# Recognition of a RelE/ParE family toxin by an antibody Fv

The target is a bacterial toxin of the RelE/ParE family, part of a type II toxin-antitoxin system. The binder is an antibody Fv, with VH and VL each numbered sequentially rather than by an antibody convention.

Target sequence: MTYSVSIKQSAAKAIDKLPREDRLRIITAIDQLKINPIAGSVLKGEFSGLRRIRIGSYRVVYEVQEQKLVVLVVRIGHRREVYR

Starting design: VH: EVQLQESGPSLVKPSQTLSLTCSVTGDSINRGVWSWIRKFPGNKLEYMGYILLFGYTFYHPSLKSRISITRDTSKNQHYLQLSSVTTEDTATYYCANNGGEYWGEGTLVTVSA VL: DIVLTQSPATLSVTPGDSVSLSCRASQSISNYLHWYQQKSHESPRLLIKYASTLESGIPSRFSGSGSGTDFTLSINSVETEDFGMYFCQQVYSDPSTFGGGTKLEIK

The site is mostly helical. On the toxin, the loop residue Pro19 leads into a charged cluster of Arg20, Glu21, Asp22 and Arg23. The helix continues through the nonpolar Leu24 and Ile27 to Asp31 and Lys34, with Val5 on a nearby strand.

All structures and outcomes here are predictions from a structural model, plausible but untested by experiment. Each candidate is made from, and compared with, the template, meaning the best design so far.

## 1. VH asparagine 98 to leucine

VH Asn98, in CDR-H3, hydrogen-bonds to toxin Arg20 and Glu21. If it becomes leucine, the Fv is predicted to bind about equally well.

Leucine gives up those bonds and rests against toxin Leu24, while VL His34 and Tyr50 gain hydrogen bonds to toxin Glu21 and Arg25, respectively. Gains and losses appear to cancel, and the starting design remains the template.

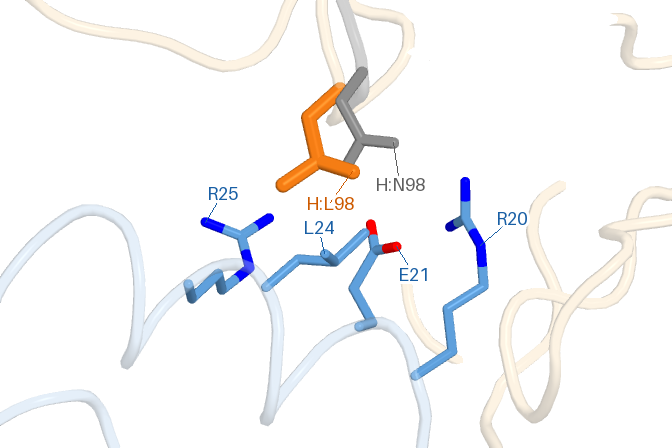
VH asparagine 98 to leucine, with the old side chain gray, the new one orange, and toxin Arg20, Glu21, Leu24 and Arg25 blue. Only one of the repeated predictions is pictured each time, with dashes for its possible hydrogen bonds; the text counts only contacts that most of the models share.

## 2. VH arginine 31 to lysine

VH Arg31, in CDR-H1, grazes toxin Thr28 and Gln32. With lysine here, predicted association is on par with the template.

Lysine brushes only Gln32. Exchanging positive side chains at the rim probably disturbs little, and the mutation is not kept.

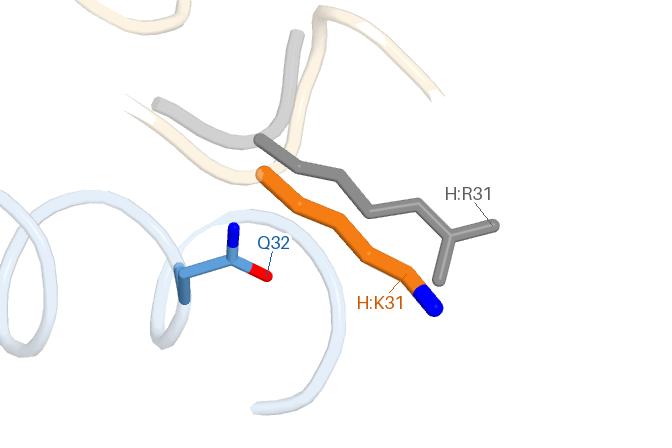
VH arginine 31 to lysine, beside toxin Gln32.

## 3. VH asparagine 30 to lysine

VH Asn30, also in CDR-H1, has no lasting contact with the toxin. The computed change in binding with lysine is negligible.

Lysine finds no steady partner either, which likely explains why the added charge matters so little. The template stands.

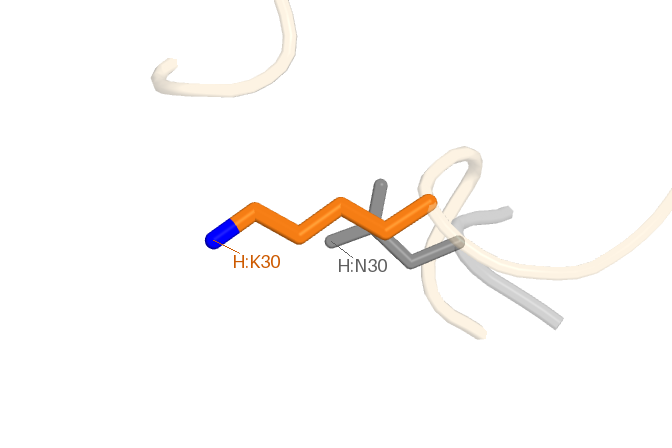
VH asparagine 30 to lysine, with no toxin residue near enough to draw.

## 4. Mutations at VH 31, 50 and 53 and VL 94

This candidate changes VH arginine 31 to lysine, VH tyrosine 50 to asparagine, VH leucine 53 to isoleucine and VL aspartate 94 to lysine. In the template, VH Arg31 skims toxin Thr28 and Gln32, VH Tyr50 covers Leu24, VH Leu53 meets Asp31, and VL Asp94 forms salt bridges with Arg20 and Arg23. The mutations leave the Fv a far weaker binder in the prediction.

No reliable bound arrangement emerges. Reversing a charge beside the toxin's arginines is a plausible cause, as is losing aromatic packing, but the effects cannot be separated. None of the mutations is retained.

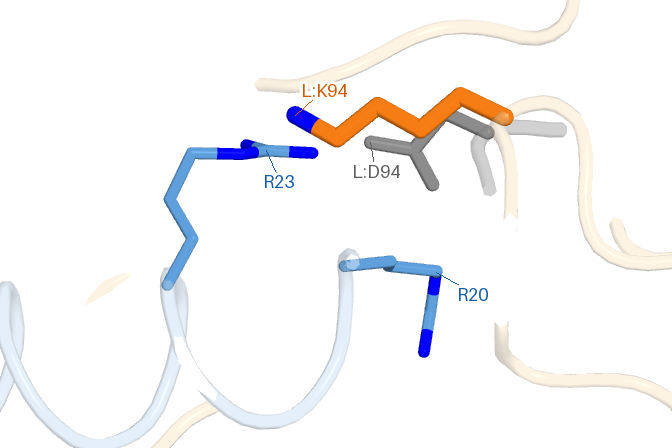
VL aspartate 94 to lysine near toxin Arg20 and Arg23, with the candidate laid onto the template's pose.

## 5. VL tyrosine 32 to isoleucine

VL Tyr32, in CDR-L1, lies across toxin Pro19, Glu21 and Asp22 and hydrogen-bonds to Asp22. If isoleucine replaces it, the Fv is expected to bind far worse.

The model cannot place this candidate with confidence. Isoleucine has neither a flat ring nor a hydroxyl, so it probably forfeits both the broad packing and the hydrogen bond. Tyrosine stays.

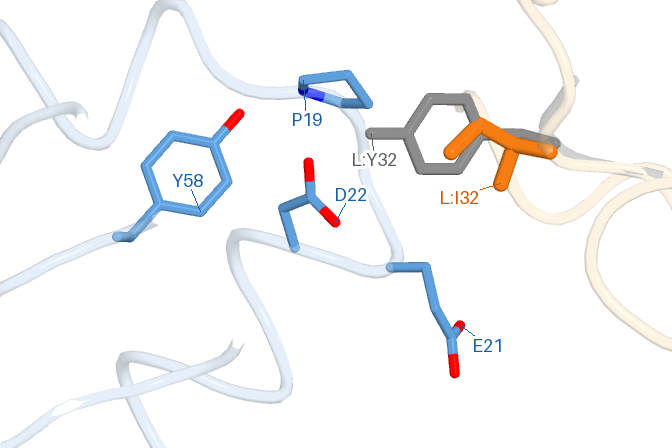
VL tyrosine 32 to isoleucine, laid onto the template's pose, with toxin Pro19, Glu21, Asp22 and Tyr58.

## 6. VH asparagine 98 to histidine

Histidine replaces the VH amide that bonds to toxin Arg20 and Glu21. Modelled association is strongly disfavored relative to the template.

The bound geometry is uncertain. Since leucine is tolerated here, loss of asparagine's bonds is not a sufficient explanation; the rigid ring may fit neither the polar arrangement nor the nonpolar alternative. The template is unchanged.

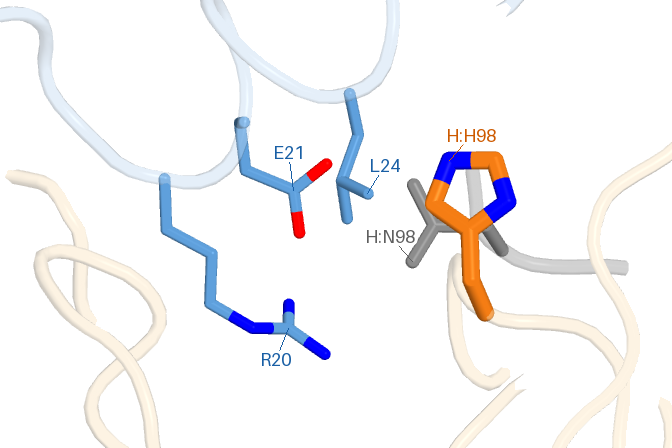
VH asparagine 98 to histidine, with toxin Arg20, Glu21 and Leu24.

## 7. VL serine 93 to glutamine

VL Ser93, in CDR-L3, makes only glancing contact with toxin Arg20. Glutamine brings essentially no change in predicted binding.

The longer side chain touches Arg20 just as lightly, apparently gaining nothing from its reach. It is not adopted.

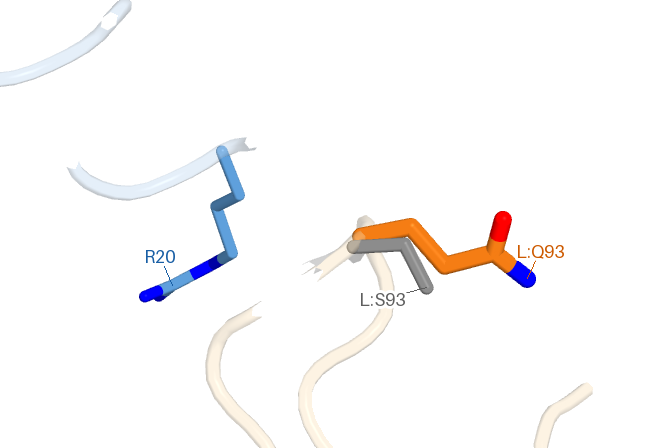
VL serine 93 to glutamine, beside toxin Arg20.

## 8. VH leucine 53 to methionine

VH Leu53, in CDR-H2, sits against toxin Asp31. Methionine leaves the Fv about as good a binder in the model.

The same contact persists. Neither nonpolar side chain can donate a hydrogen bond to the carboxylate, which may be why they are interchangeable. The template keeps leucine.

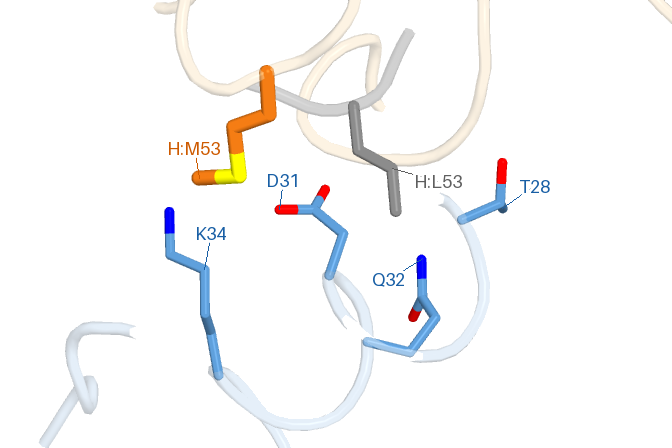
VH leucine 53 to methionine, with toxin Thr28, Asp31, Gln32 and Lys34.

## 9. VL valine 91 to isoleucine

VL Val91, in CDR-L3, presses against toxin Glu21, and their backbones share a hydrogen bond. If it becomes isoleucine, the Fv is predicted to bind about as well as before.

These contacts survive, and the extra carbon seems to add nothing useful beside a charged partner. The template is retained.

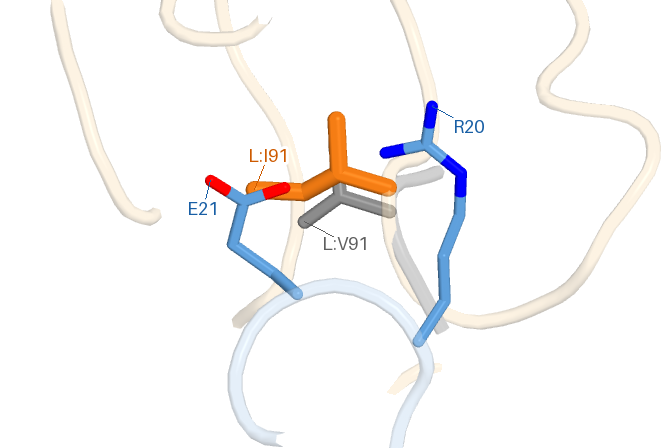
VL valine 91 to isoleucine, with toxin Arg20 and Glu21.

## 10. Mutations at VL 50, 91, 92 and 96

The mutations, all in VL, are tyrosine 50 to histidine, valine 91 to arginine, tyrosine 92 to histidine and serine 96 to aspartate. VL Tyr50 and Val91 touch toxin Glu21, VL Tyr92 covers toxin Pro19 and shares a backbone bond with Arg20, and VL Ser96 adjoins that arginine. For this candidate, computed association is heavily disfavored.

The model settles on no dependable complex. Changing shape and charge together around the toxin's charged cluster may spoil the fit, but no single mutation can be blamed. All are dropped.

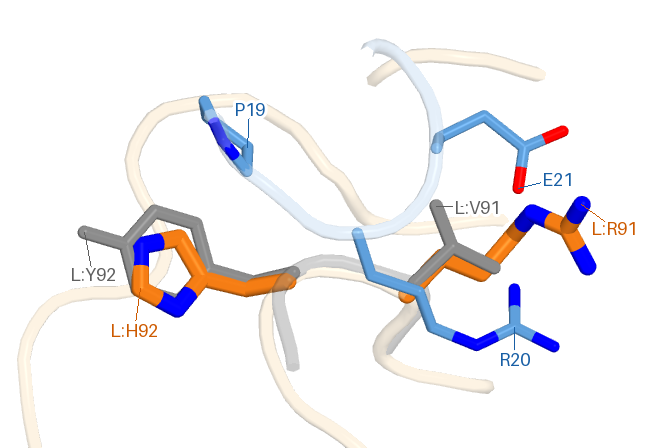
VL valine 91 to arginine and tyrosine 92 to histidine, laid onto the template's pose, with toxin Pro19, Arg20 and Glu21.

## 11. Mutations at VH 32 and 50 and VL 50 and 92

This candidate combines VH glycine 32 to tyrosine, VH tyrosine 50 to aspartate, VL tyrosine 50 to aspartate and VL tyrosine 92 to histidine. The glycine just reaches toxin Thr28, and the tyrosines rest on toxin Leu24, Glu21 and Pro19, respectively. The predicted change in binding is a large decrease.

The new contacts cannot be assigned reliably. Carboxylates beside nonpolar Leu24 and negative Glu21 would plausibly be costly, as might added bulk in place of glycine, though no cause is isolated. The template stands.

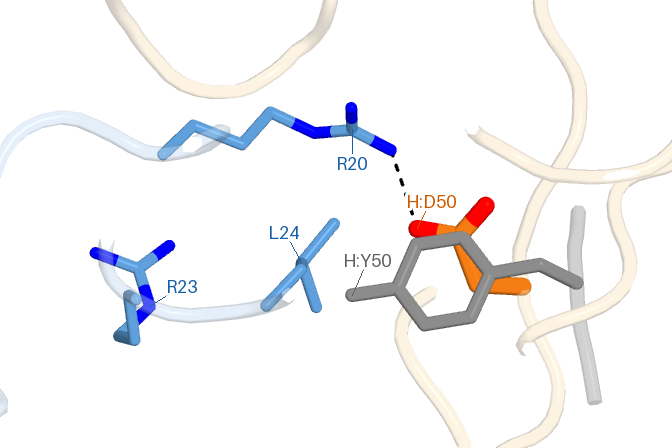
VH tyrosine 50 to aspartate, with toxin Arg20, Arg23 and Leu24.

## 12. VL serine 93 to tyrosine

An aromatic ring replaces the VL serine that skims toxin Arg20. The mutation leaves the Fv a stronger predicted binder.

Tyrosine, like serine and glutamine, hardly meets Arg20, so the contacts do not explain the gain. This candidate becomes the template.

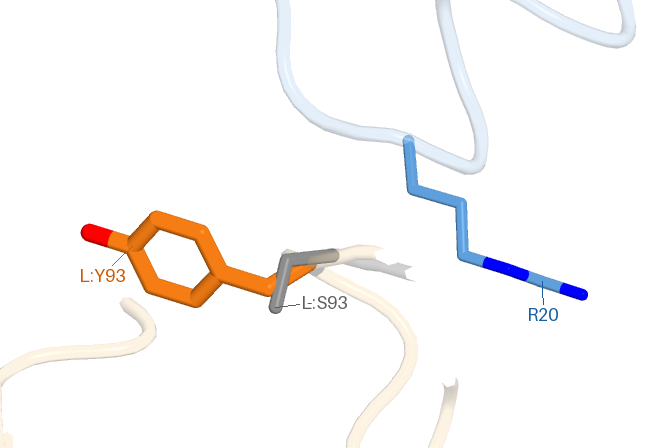
VL serine 93 to tyrosine, beside toxin Arg20.

## 13. Mutations at VH 54, 57 and 98 and VL 91

The mutations are VH phenylalanine 54 to leucine, VH threonine 57 to glutamate, VH asparagine 98 to aspartate and VL valine 91 to arginine. VH Phe54 leans on toxin Asp31 and Lys34, and VH Thr57 has no steady partner. VH Asn98 bonds to toxin Arg20 and Glu21, the latter also held by VL Val91. If all four mutations are made, the Fv is expected to bind better.

VH Asp98 now forms a salt bridge with toxin Arg20, and VL Arg91 forms one with toxin Glu21 while keeping its backbone bond. Each also lies near a like charge, Asp98 by Glu21 and Arg91 by Arg20, but the attractions may outweigh this. VH Leu54 contacts toxin Val5 and Asp31, while VH Glu57 remains unengaged. Elsewhere, VH Tyr56 meets toxin Ile27, and VL Tyr50 hydrogen-bonds to Glu21.

Charge complementarity is a reasonable inference, although the credit belongs to the set. All four enter the template.

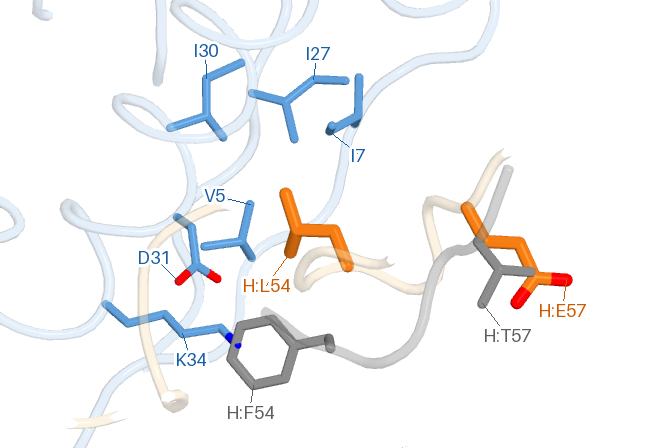
VH phenylalanine 54 to leucine and threonine 57 to glutamate, with the old binder laid onto the new pose, near toxin Val5, Ile7, Ile27, Ile30, Asp31 and Lys34.

## 14. VH aspartate 98 to leucine

VH Asp98 pairs with toxin Arg20 and lies close to Glu21. With leucine here, predicted association is disfavored relative to the template.

Leucine again reaches toxin Leu24, but now at the cost of a salt bridge. An exchange that breaks even against asparagine seems to fall short against aspartate, perhaps especially with VL Arg91 adding positive charge nearby. Aspartate stays.

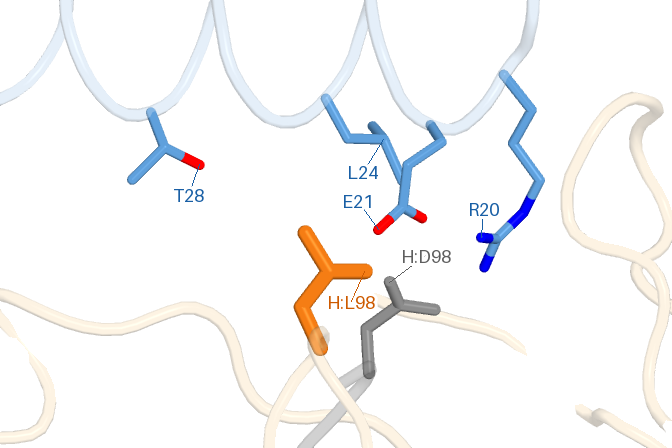
VH aspartate 98 to leucine, with toxin Arg20, Glu21, Leu24 and Thr28.

## 15. VL serine 96 to glutamate

VL Ser96, in CDR-L3, lies against toxin Arg20. The computed effect of glutamate is a decrease in binding.

Glutamate keeps the contact and adds a salt bridge, so the contacts alone do not account for the loss. Arg20 already pairs with VL Asp94 and VH Asp98, and another carboxylate may cost more in crowding and repulsion than it returns. Serine is kept.

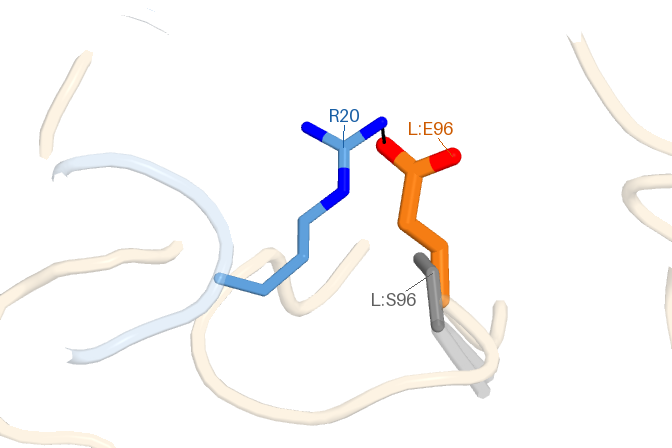
VL serine 96 to glutamate, beside toxin Arg20.

## 16. VH leucine 53 to asparagine

VH Leu53 rests on toxin Asp31. Asparagine leaves the Fv a stronger binder in the model.

The amide preserves the packing and hydrogen-bonds to Asp31, while VH Asn30 gains a backbone hydrogen bond with toxin Lys34. A donor probably suits the carboxylate better than leucine or methionine does. The mutation joins the template.

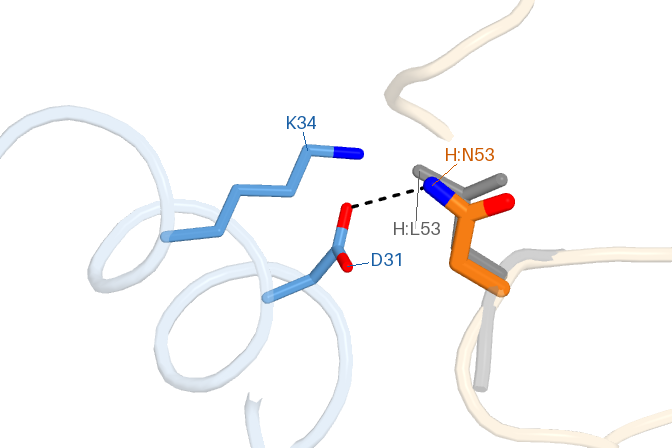
VH leucine 53 to asparagine, with toxin Asp31 and Lys34.

## 17. VH valine 33 to asparagine

VH Val33, in CDR-H1, has only marginal contact with toxin Thr28. If it becomes asparagine, the Fv is predicted to bind far worse.

Asparagine lies against toxin Leu24, while VH Tyr50 leaves that leucine to touch toxin Arg20 and hydrogen-bond to Arg23. VH Leu54 gains contact with toxin Ile27, but VH Asn30 loses its backbone bond with Lys34. Valine may therefore matter by positioning its neighbors, and it is retained.

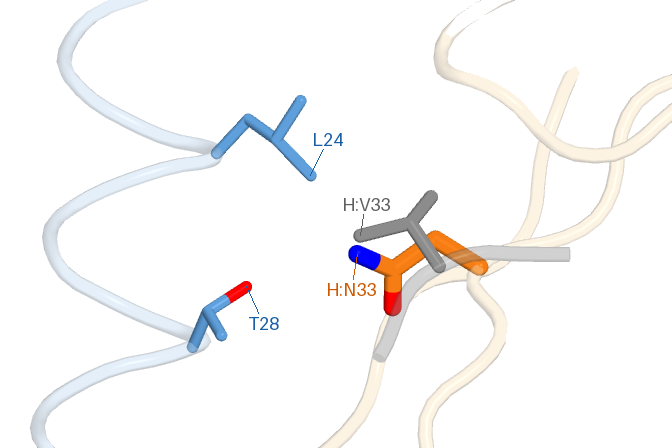
VH valine 33 to asparagine, with toxin Leu24 and Thr28.

## The final design

Candidate 16 is the best overall, with a confidently modelled interface and far better predicted binding than the start. Its new residues are VH Asn53, Leu54, Glu57 and Asp98, and VL Arg91 and Tyr93.

Final sequence: VH: EVQLQESGPSLVKPSQTLSLTCSVTGDSINRGVWSWIRKFPGNKLEYMGYILNLGYEFYHPSLKSRISITRDTSKNQHYLQLSSVTTEDTATYYCANDGGEYWGEGTLVTVSA VL: DIVLTQSPATLSVTPGDSVSLSCRASQSISNYLHWYQQKSHESPRLLIKYASTLESGIPSRFSGSGSGTDFTLSINSVETEDFGMYFCQQRYYDPSTFGGGTKLEIK

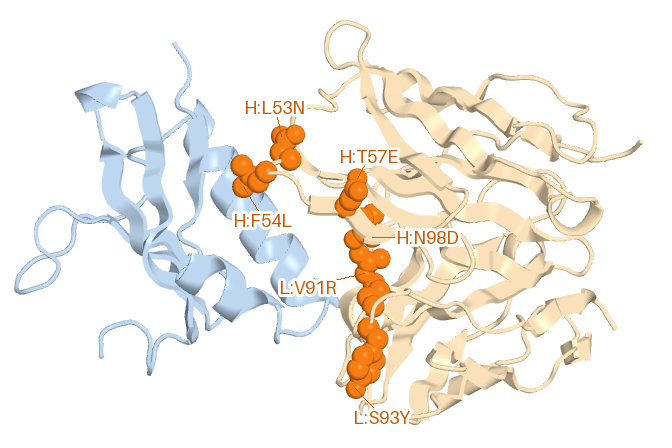
The final complex, with the toxin pale blue, the Fv pale orange and side chains that differ from the start as orange spheres.

## What the toxin asks of a binder

At the charged cluster, the predictions favor complementary partners: aspartate at VL 94 for toxin Arg20 and Arg23, aspartate at VH 98 for Arg20, and arginine at VL 91 for Glu21, the last supported only in combination. They favor tyrosines around these charges, most clearly VL Tyr32 over toxin Pro19 and Asp22. VL Tyr50 and Tyr92 also line this region, and VL Tyr93 helps for no evident reason.

Farther along the helix, the favored design covers toxin Leu24 and Ile27 with VH Tyr50, Leu52 and Tyr56, and reaches toxin Val5 and Ile30 with VH Leu54. Opposite toxin Asp31, a small hydrogen-bond donor is preferred at VH 53.

The predictions argue against histidine at VH 98, against trading its aspartate for leucine, and against glutamate in place of the small VL Ser96. They also disfavor isoleucine at VL 32 and a polar amide at VH 33, where even a valine that scarcely meets the toxin appears to support the interface.